# An antibody Fv against a Trp-rich protein, edit by edit

Our target was a Trp-rich protein of the TIGR02450 family, from Gammaproteobacteria, possibly just one domain of it.

Target sequence: MNQINPKKLLNSKWTAVNPVKKELHFMVTDLLLNEDNEVGECTLEAIMTRRSKVINWQDLKNSAHWLQGWK

Starting heavy and light chains: VH: QVQLQESGPGLVKPSETLSLTCTVSGGSIDPNKYVWGWIRQPPGKGLEWIGSILNARYTLYNPSLKSRVTISVDTSKNQFSLKMNSMTAADTAVYYCARFIIENDTEPNKGPILALEYWGQGTLVTVSS VL: QSALTQPPSVSGAPGQRVAISCTGSSADPERYASVHWYQQLPRTAPKLLIYGNIYRPSGVPDRFSGSQSGTSASLVITGLQPEDEADYFCQSFDRSLEADVFGTGTKVTVL

The site spanned strands and loops. It offered greasy side chains in Ile47, Met48 and Trp70, polar ones in His25, Thr29 and Glu45, and positive charges in Lys22, Arg50, Arg51 and Lys71.

Every structure and outcome here is a model's prediction, untested by experiment. Each round edited the best design so far, the baseline, and was compared with it. Residues are numbered sequentially along each chain.

## Light-chain F93V

We began in CDR-L3 with F93V, which ranked worse. Light-chain Phe93 had rested against the target's Thr49 and Arg50, whereas valine reached only Arg50. The broad ring probably covered this surface better.

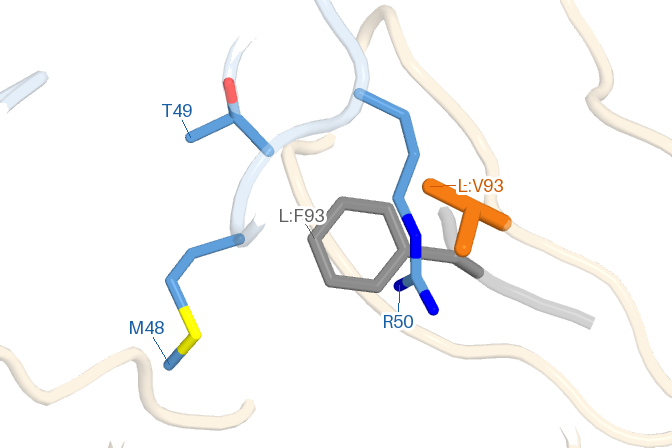
Light-chain F93V near target Met48, Thr49 and Arg50, with the old side chain gray, the new one orange and the target blue. In every panel, a dashed line is a polar contact in that particular model; the text counts only contacts that most of the models share.

## Light-chain E98R

With E98R, predicted affinity decreased sharply. Light-chain Glu98, also in CDR-L3, had formed a salt bridge with the target's Arg51. Reversing the charge presumably turned attraction into repulsion, and the model could no longer place the antibody with confidence.

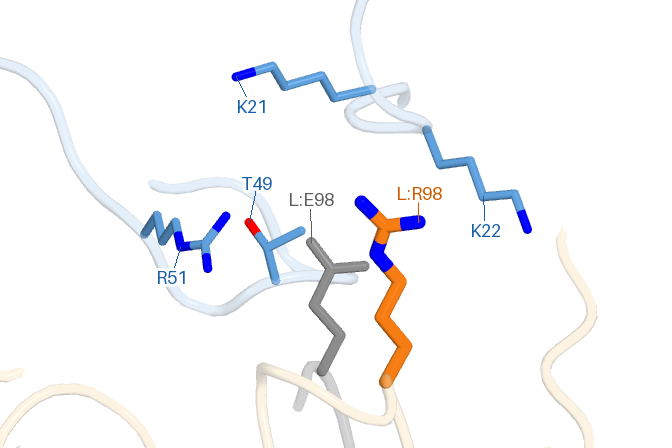
Light-chain E98R near target Lys21, Lys22, Thr49 and Arg51.

## Heavy-chain L54Q

L54Q, in CDR-H2, left the ranking about the same. Heavy-chain Leu54 had touched the target's His25, Ile47, Met48 and Trp70, and glutamine kept only His25 and Met48. New contacts from heavy-chain Asn32 to target His25 and Lys71 may have compensated.

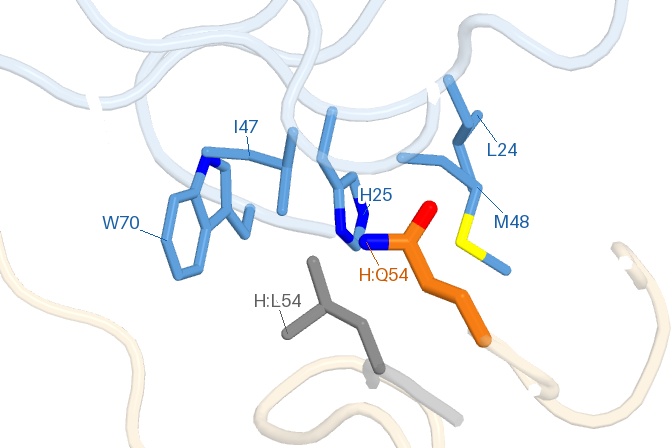
Heavy-chain L54Q among target Leu24, His25, Ile47, Met48 and Trp70.

## Light-chain D100G

D100G made a far poorer predicted binder. Light-chain Asp100, in CDR-L3, had paired with the target's Arg50, and with glycine no reliable pose emerged. The missing salt bridge was a likely cause, though glycine could also have loosened the loop.

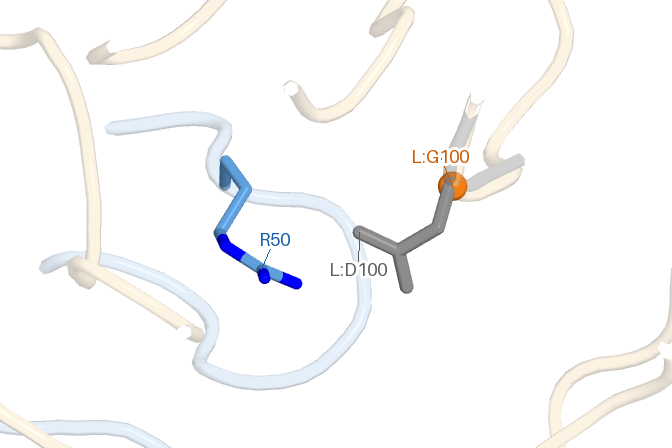
Light-chain D100G, laid onto the earlier design's pose, beside target Arg50.

## Heavy-chain Y58V

Predicted affinity hardly moved with Y58V. In CDR-H2, heavy-chain Tyr58 had lain against the target's Lys22 and Met48, hydrogen-bonding to the Lys22 backbone. Valine traded Lys22 for Leu24 and kept Met48, so the ring and its bond seemed dispensable.

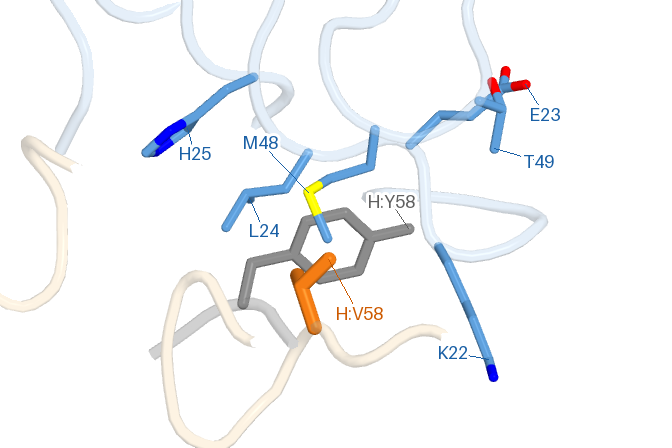
Heavy-chain Y58V near target Lys22, Leu24, His25 and Met48.

## Heavy-chain N55F

N55F ranked level with the baseline. Heavy-chain Asn55, in CDR-H2, had hydrogen-bonded to the target's His25 and to the backbone of Trp70 and Lys71. Phenylalanine instead leaned on His25, Ile47 and Trp70, while heavy-chain Leu54 lost His25 and Trp70. It looked like an even trade.

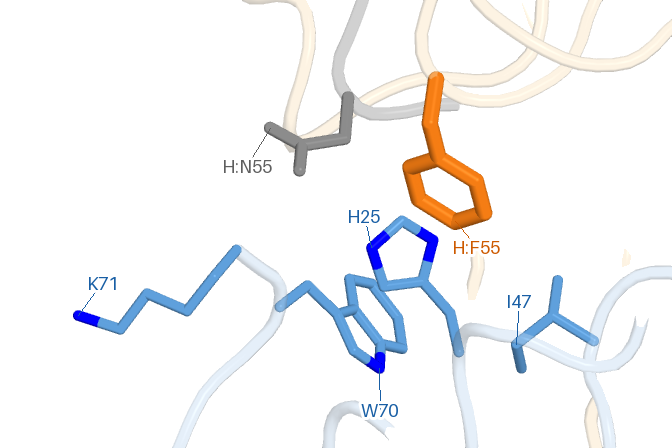
Heavy-chain N55F among target His25, Ile47, Trp70 and Lys71.

## Heavy-chain N55A

At the same position, N55A ranked better and became the baseline. Alanine gave up the asparagine's hydrogen bonds and touched only the target's His25. Meanwhile, heavy-chain Asn32 gained target Trp70, and heavy-chain Tyr58 gained His25. Perhaps a small side chain let its neighbors settle, and the old bonds had barely repaid the cost of shedding water.

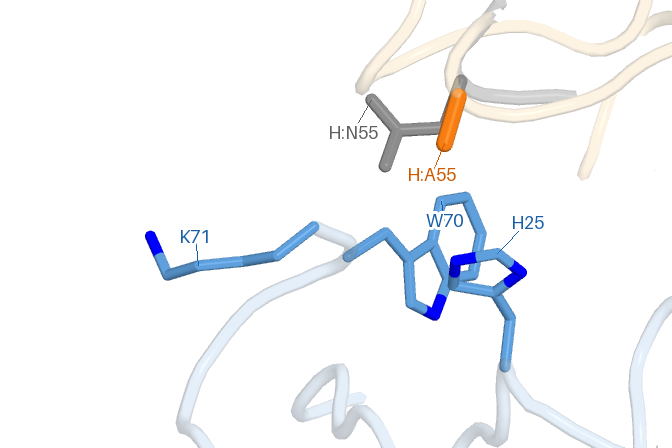
Heavy-chain N55A near target His25, Trp70 and Lys71.

## Light-chain F93D

Back in CDR-L3, F93D ranked far worse. Phenylalanine's packing against the target's Thr49 and Arg50 gave way to an uncertain pose. An acid near arginine might sound attractive, but together with the valine result, this suggested that the position needed a large nonpolar surface.

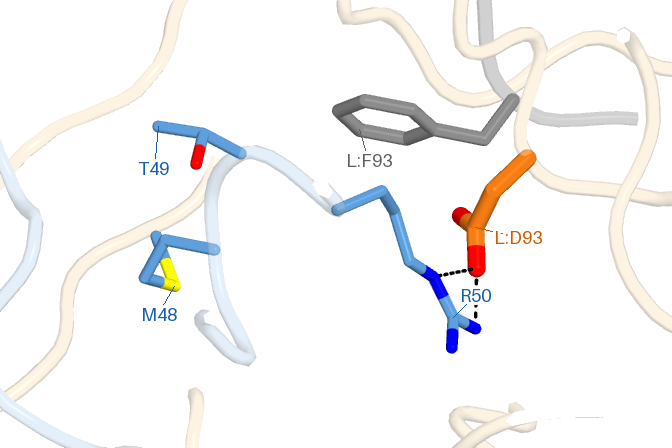
Light-chain F93D near target Met48, Thr49 and Arg50.

## Heavy-chain S52Y

Predicted affinity decreased with S52Y. Heavy-chain Ser52, in CDR-H2, had only grazed the target's Met48. Tyrosine packed against it and hydrogen-bonded to Arg50, but heavy-chain Val35 lost its own hold on Met48. Crowding may have outweighed the additions.

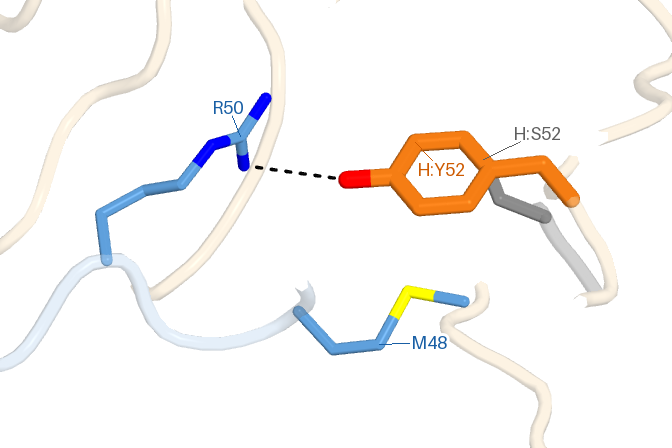
Heavy-chain S52Y beside target Met48 and Arg50.

## Heavy-chain N32K

N32K, in CDR-H1, was a poorer predicted binder. Heavy-chain Asn32 had touched the target's Trp70, but lysine lay against Lys71, a like charge. Heavy-chain Leu54 also lost target Ile47 and Trp70. The binder seemed to shift off this hydrophobic patch, and new contacts around target Lys22 apparently did not make up for it.

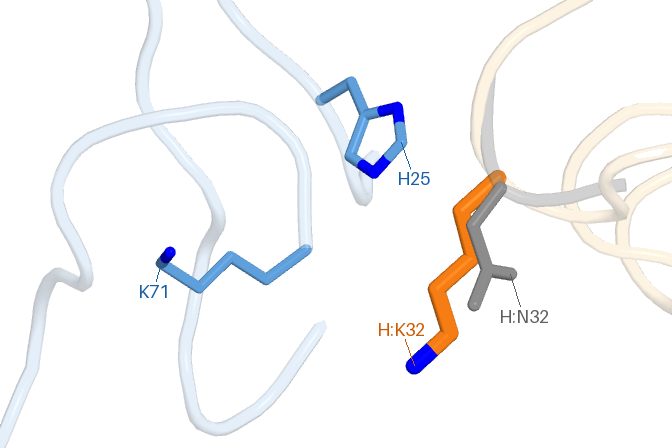
Heavy-chain N32K near target His25 and Lys71, with the old binder laid onto the new pose.

## Heavy-chain L114E

L114E, in CDR-H3, ranked far worse. Like heavy-chain Leu114 before it, glutamate touched the target's Ile47 and Arg50, and it even added a salt bridge to Arg50. Why the drop? Burying a charge against isoleucine probably cost more than the bridge returned. Heavy-chain Lys66 also came close to the target's similarly charged Lys22.

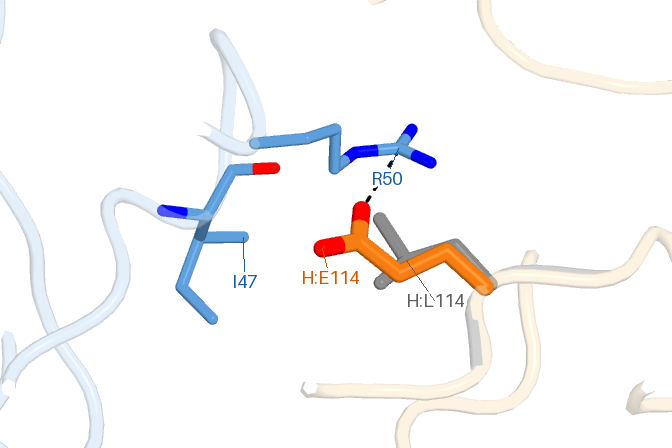
Heavy-chain L114E beside target Ile47 and Arg50.

## Heavy-chain L54V

L54V decreased predicted affinity. The shorter side chain kept the target's His25, Met48 and Trp70 but missed Ile47, and heavy-chain Tyr58 lost His25. Glutamine had missed Ile47 without penalty on the earlier baseline, so that contact alone was no explanation. Valine's shorter, differently branched shape may have mattered more.

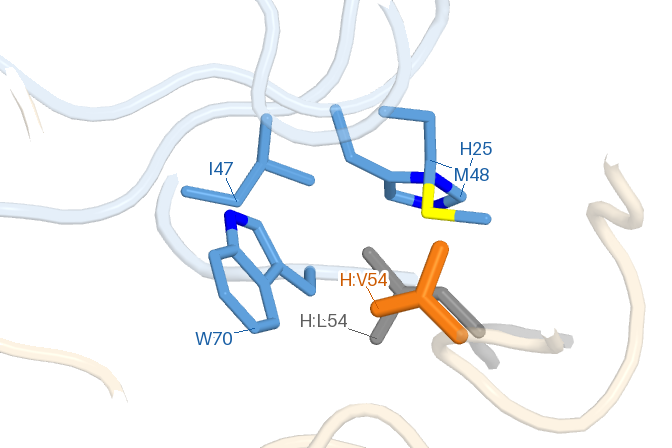
Heavy-chain L54V among target His25, Ile47, Met48 and Trp70.

## Heavy-chain S52A

S52A made no real difference to the ranking. Alanine, like serine, merely brushed the target's Met48. Set beside the tyrosine result, this suggested that heavy-chain position 52 needed smallness more than a hydroxyl.

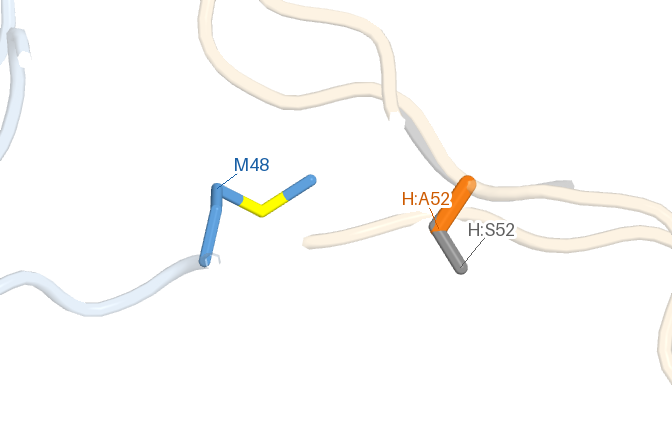
Heavy-chain S52A beside target Met48.

## Heavy-chain P112V

Predicted affinity increased with P112V, which joined N55A in the baseline. In CDR-H3, heavy-chain Pro112 had touched the target's Thr29, Glu45 and Ile47. Valine exchanged Thr29 for Arg50 and made a backbone hydrogen bond to Glu45. Proline has no backbone NH to donate, so freeing that group plausibly explained the gain.

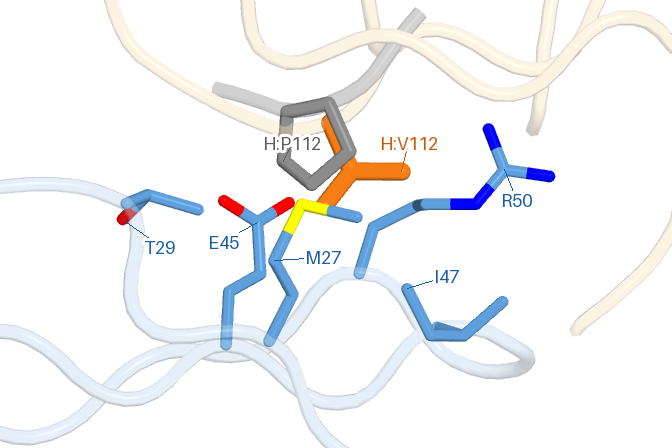
Heavy-chain P112V near target Met27, Thr29, Glu45, Ile47 and Arg50.

## Heavy-chain L60H

L60H ranked about the same, and we kept leucine. Heavy-chain Leu60, in CDR-H2, had rested on the target's Met48. Histidine preserved that contact and added a hydrogen bond to the Met48 backbone, which may only have offset the cost of burying a more polar group.

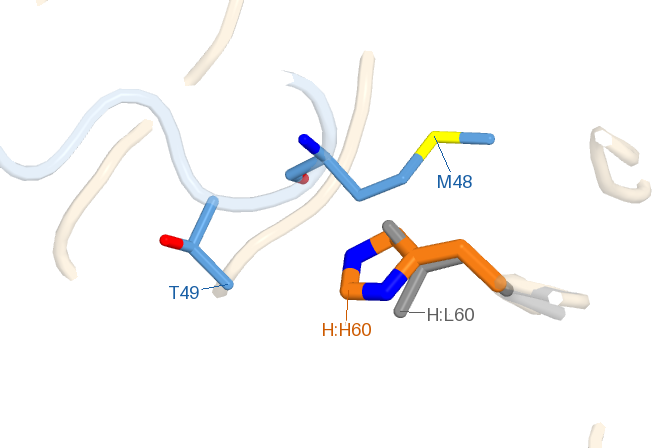
Heavy-chain L60H beside target Met48 and Thr49.

## Heavy-chain Y58D

Y58D was a better predicted binder and was carried forward. By now, heavy-chain Tyr58 touched the target's Lys22, His25 and Met48. Aspartate let go of Lys22, reached Leu24, kept the other contacts and hydrogen-bonded to His25. Valine had made a similar move to Leu24 without benefit, which pointed to the new bond or the negative charge, although the baselines differed.

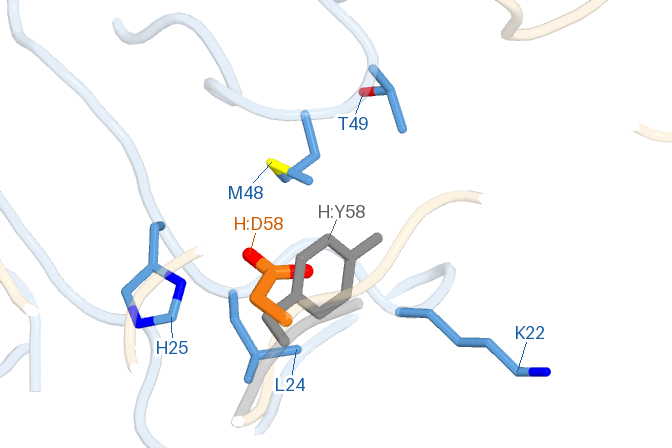
Heavy-chain Y58D near target Lys22, Leu24, His25 and Met48.

## Heavy-chain G111Q

G111Q left predicted affinity essentially unchanged and was not kept. At this CDR-H3 position, both glycine and glutamine only skimmed the target's Thr29 and Glu45. The added side chain apparently found little to hold.

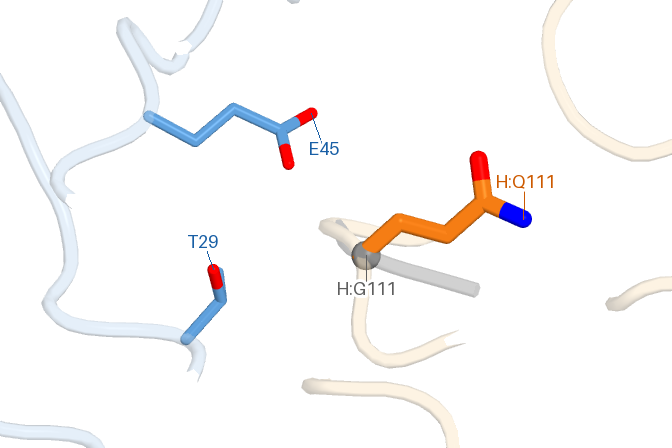
Heavy-chain G111Q near target Thr29 and Glu45.

## What this target wants from a binder

The best design carried heavy-chain N55A, P112V and Y58D. It ranked far better than the start, with a confidently predicted interface.

Final sequences: VH: QVQLQESGPGLVKPSETLSLTCTVSGGSIDPNKYVWGWIRQPPGKGLEWIGSILAARDTLYNPSLKSRVTISVDTSKNQFSLKMNSMTAADTAVYYCARFIIENDTEPNKGVILALEYWGQGTLVTVSS VL: QSALTQPPSVSGAPGQRVAISCTGSSADPERYASVHWYQQLPRTAPKLLIYGNIYRPSGVPDRFSGSQSGTSASLVITGLQPEDEADYFCQSFDRSLEADVFGTGTKVTVL

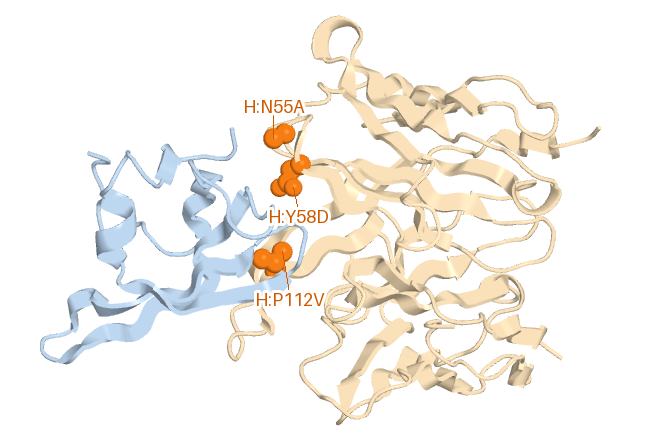
The final complex, with the target pale blue, the binder pale orange and side chains that differ from the start as orange spheres.

So what did the predictions favor? First, nonpolar cover for the target's Ile47, Trp70, Thr49 and Arg50: leucines at heavy-chain 54 and 114, and phenylalanine at light-chain 93. Glutamine was tolerated at 54, as was histidine at heavy-chain 60, on target Met48.

Second, they favored acids at light-chain 98 and 100, near the target's Arg51 and Arg50. Only the Glu98 salt bridge appeared in the final model, but editing either acid had been very costly.

Third, they favored compact residues in CDR-H2: alanine at heavy-chain 55, aspartate at 58 to bond with target His25, and serine or alanine at 52. In CDR-H3, they preferred valine at heavy-chain 112, its backbone free to bond with target Glu45.

They disfavored valine at heavy-chain 54 or light-chain 93, bulk at heavy-chain 52, and positive charges at heavy-chain 32 or light-chain 98. They also strongly disfavored acids in place of heavy-chain Leu114 or light-chain Phe93, even with the target's Arg50 close by.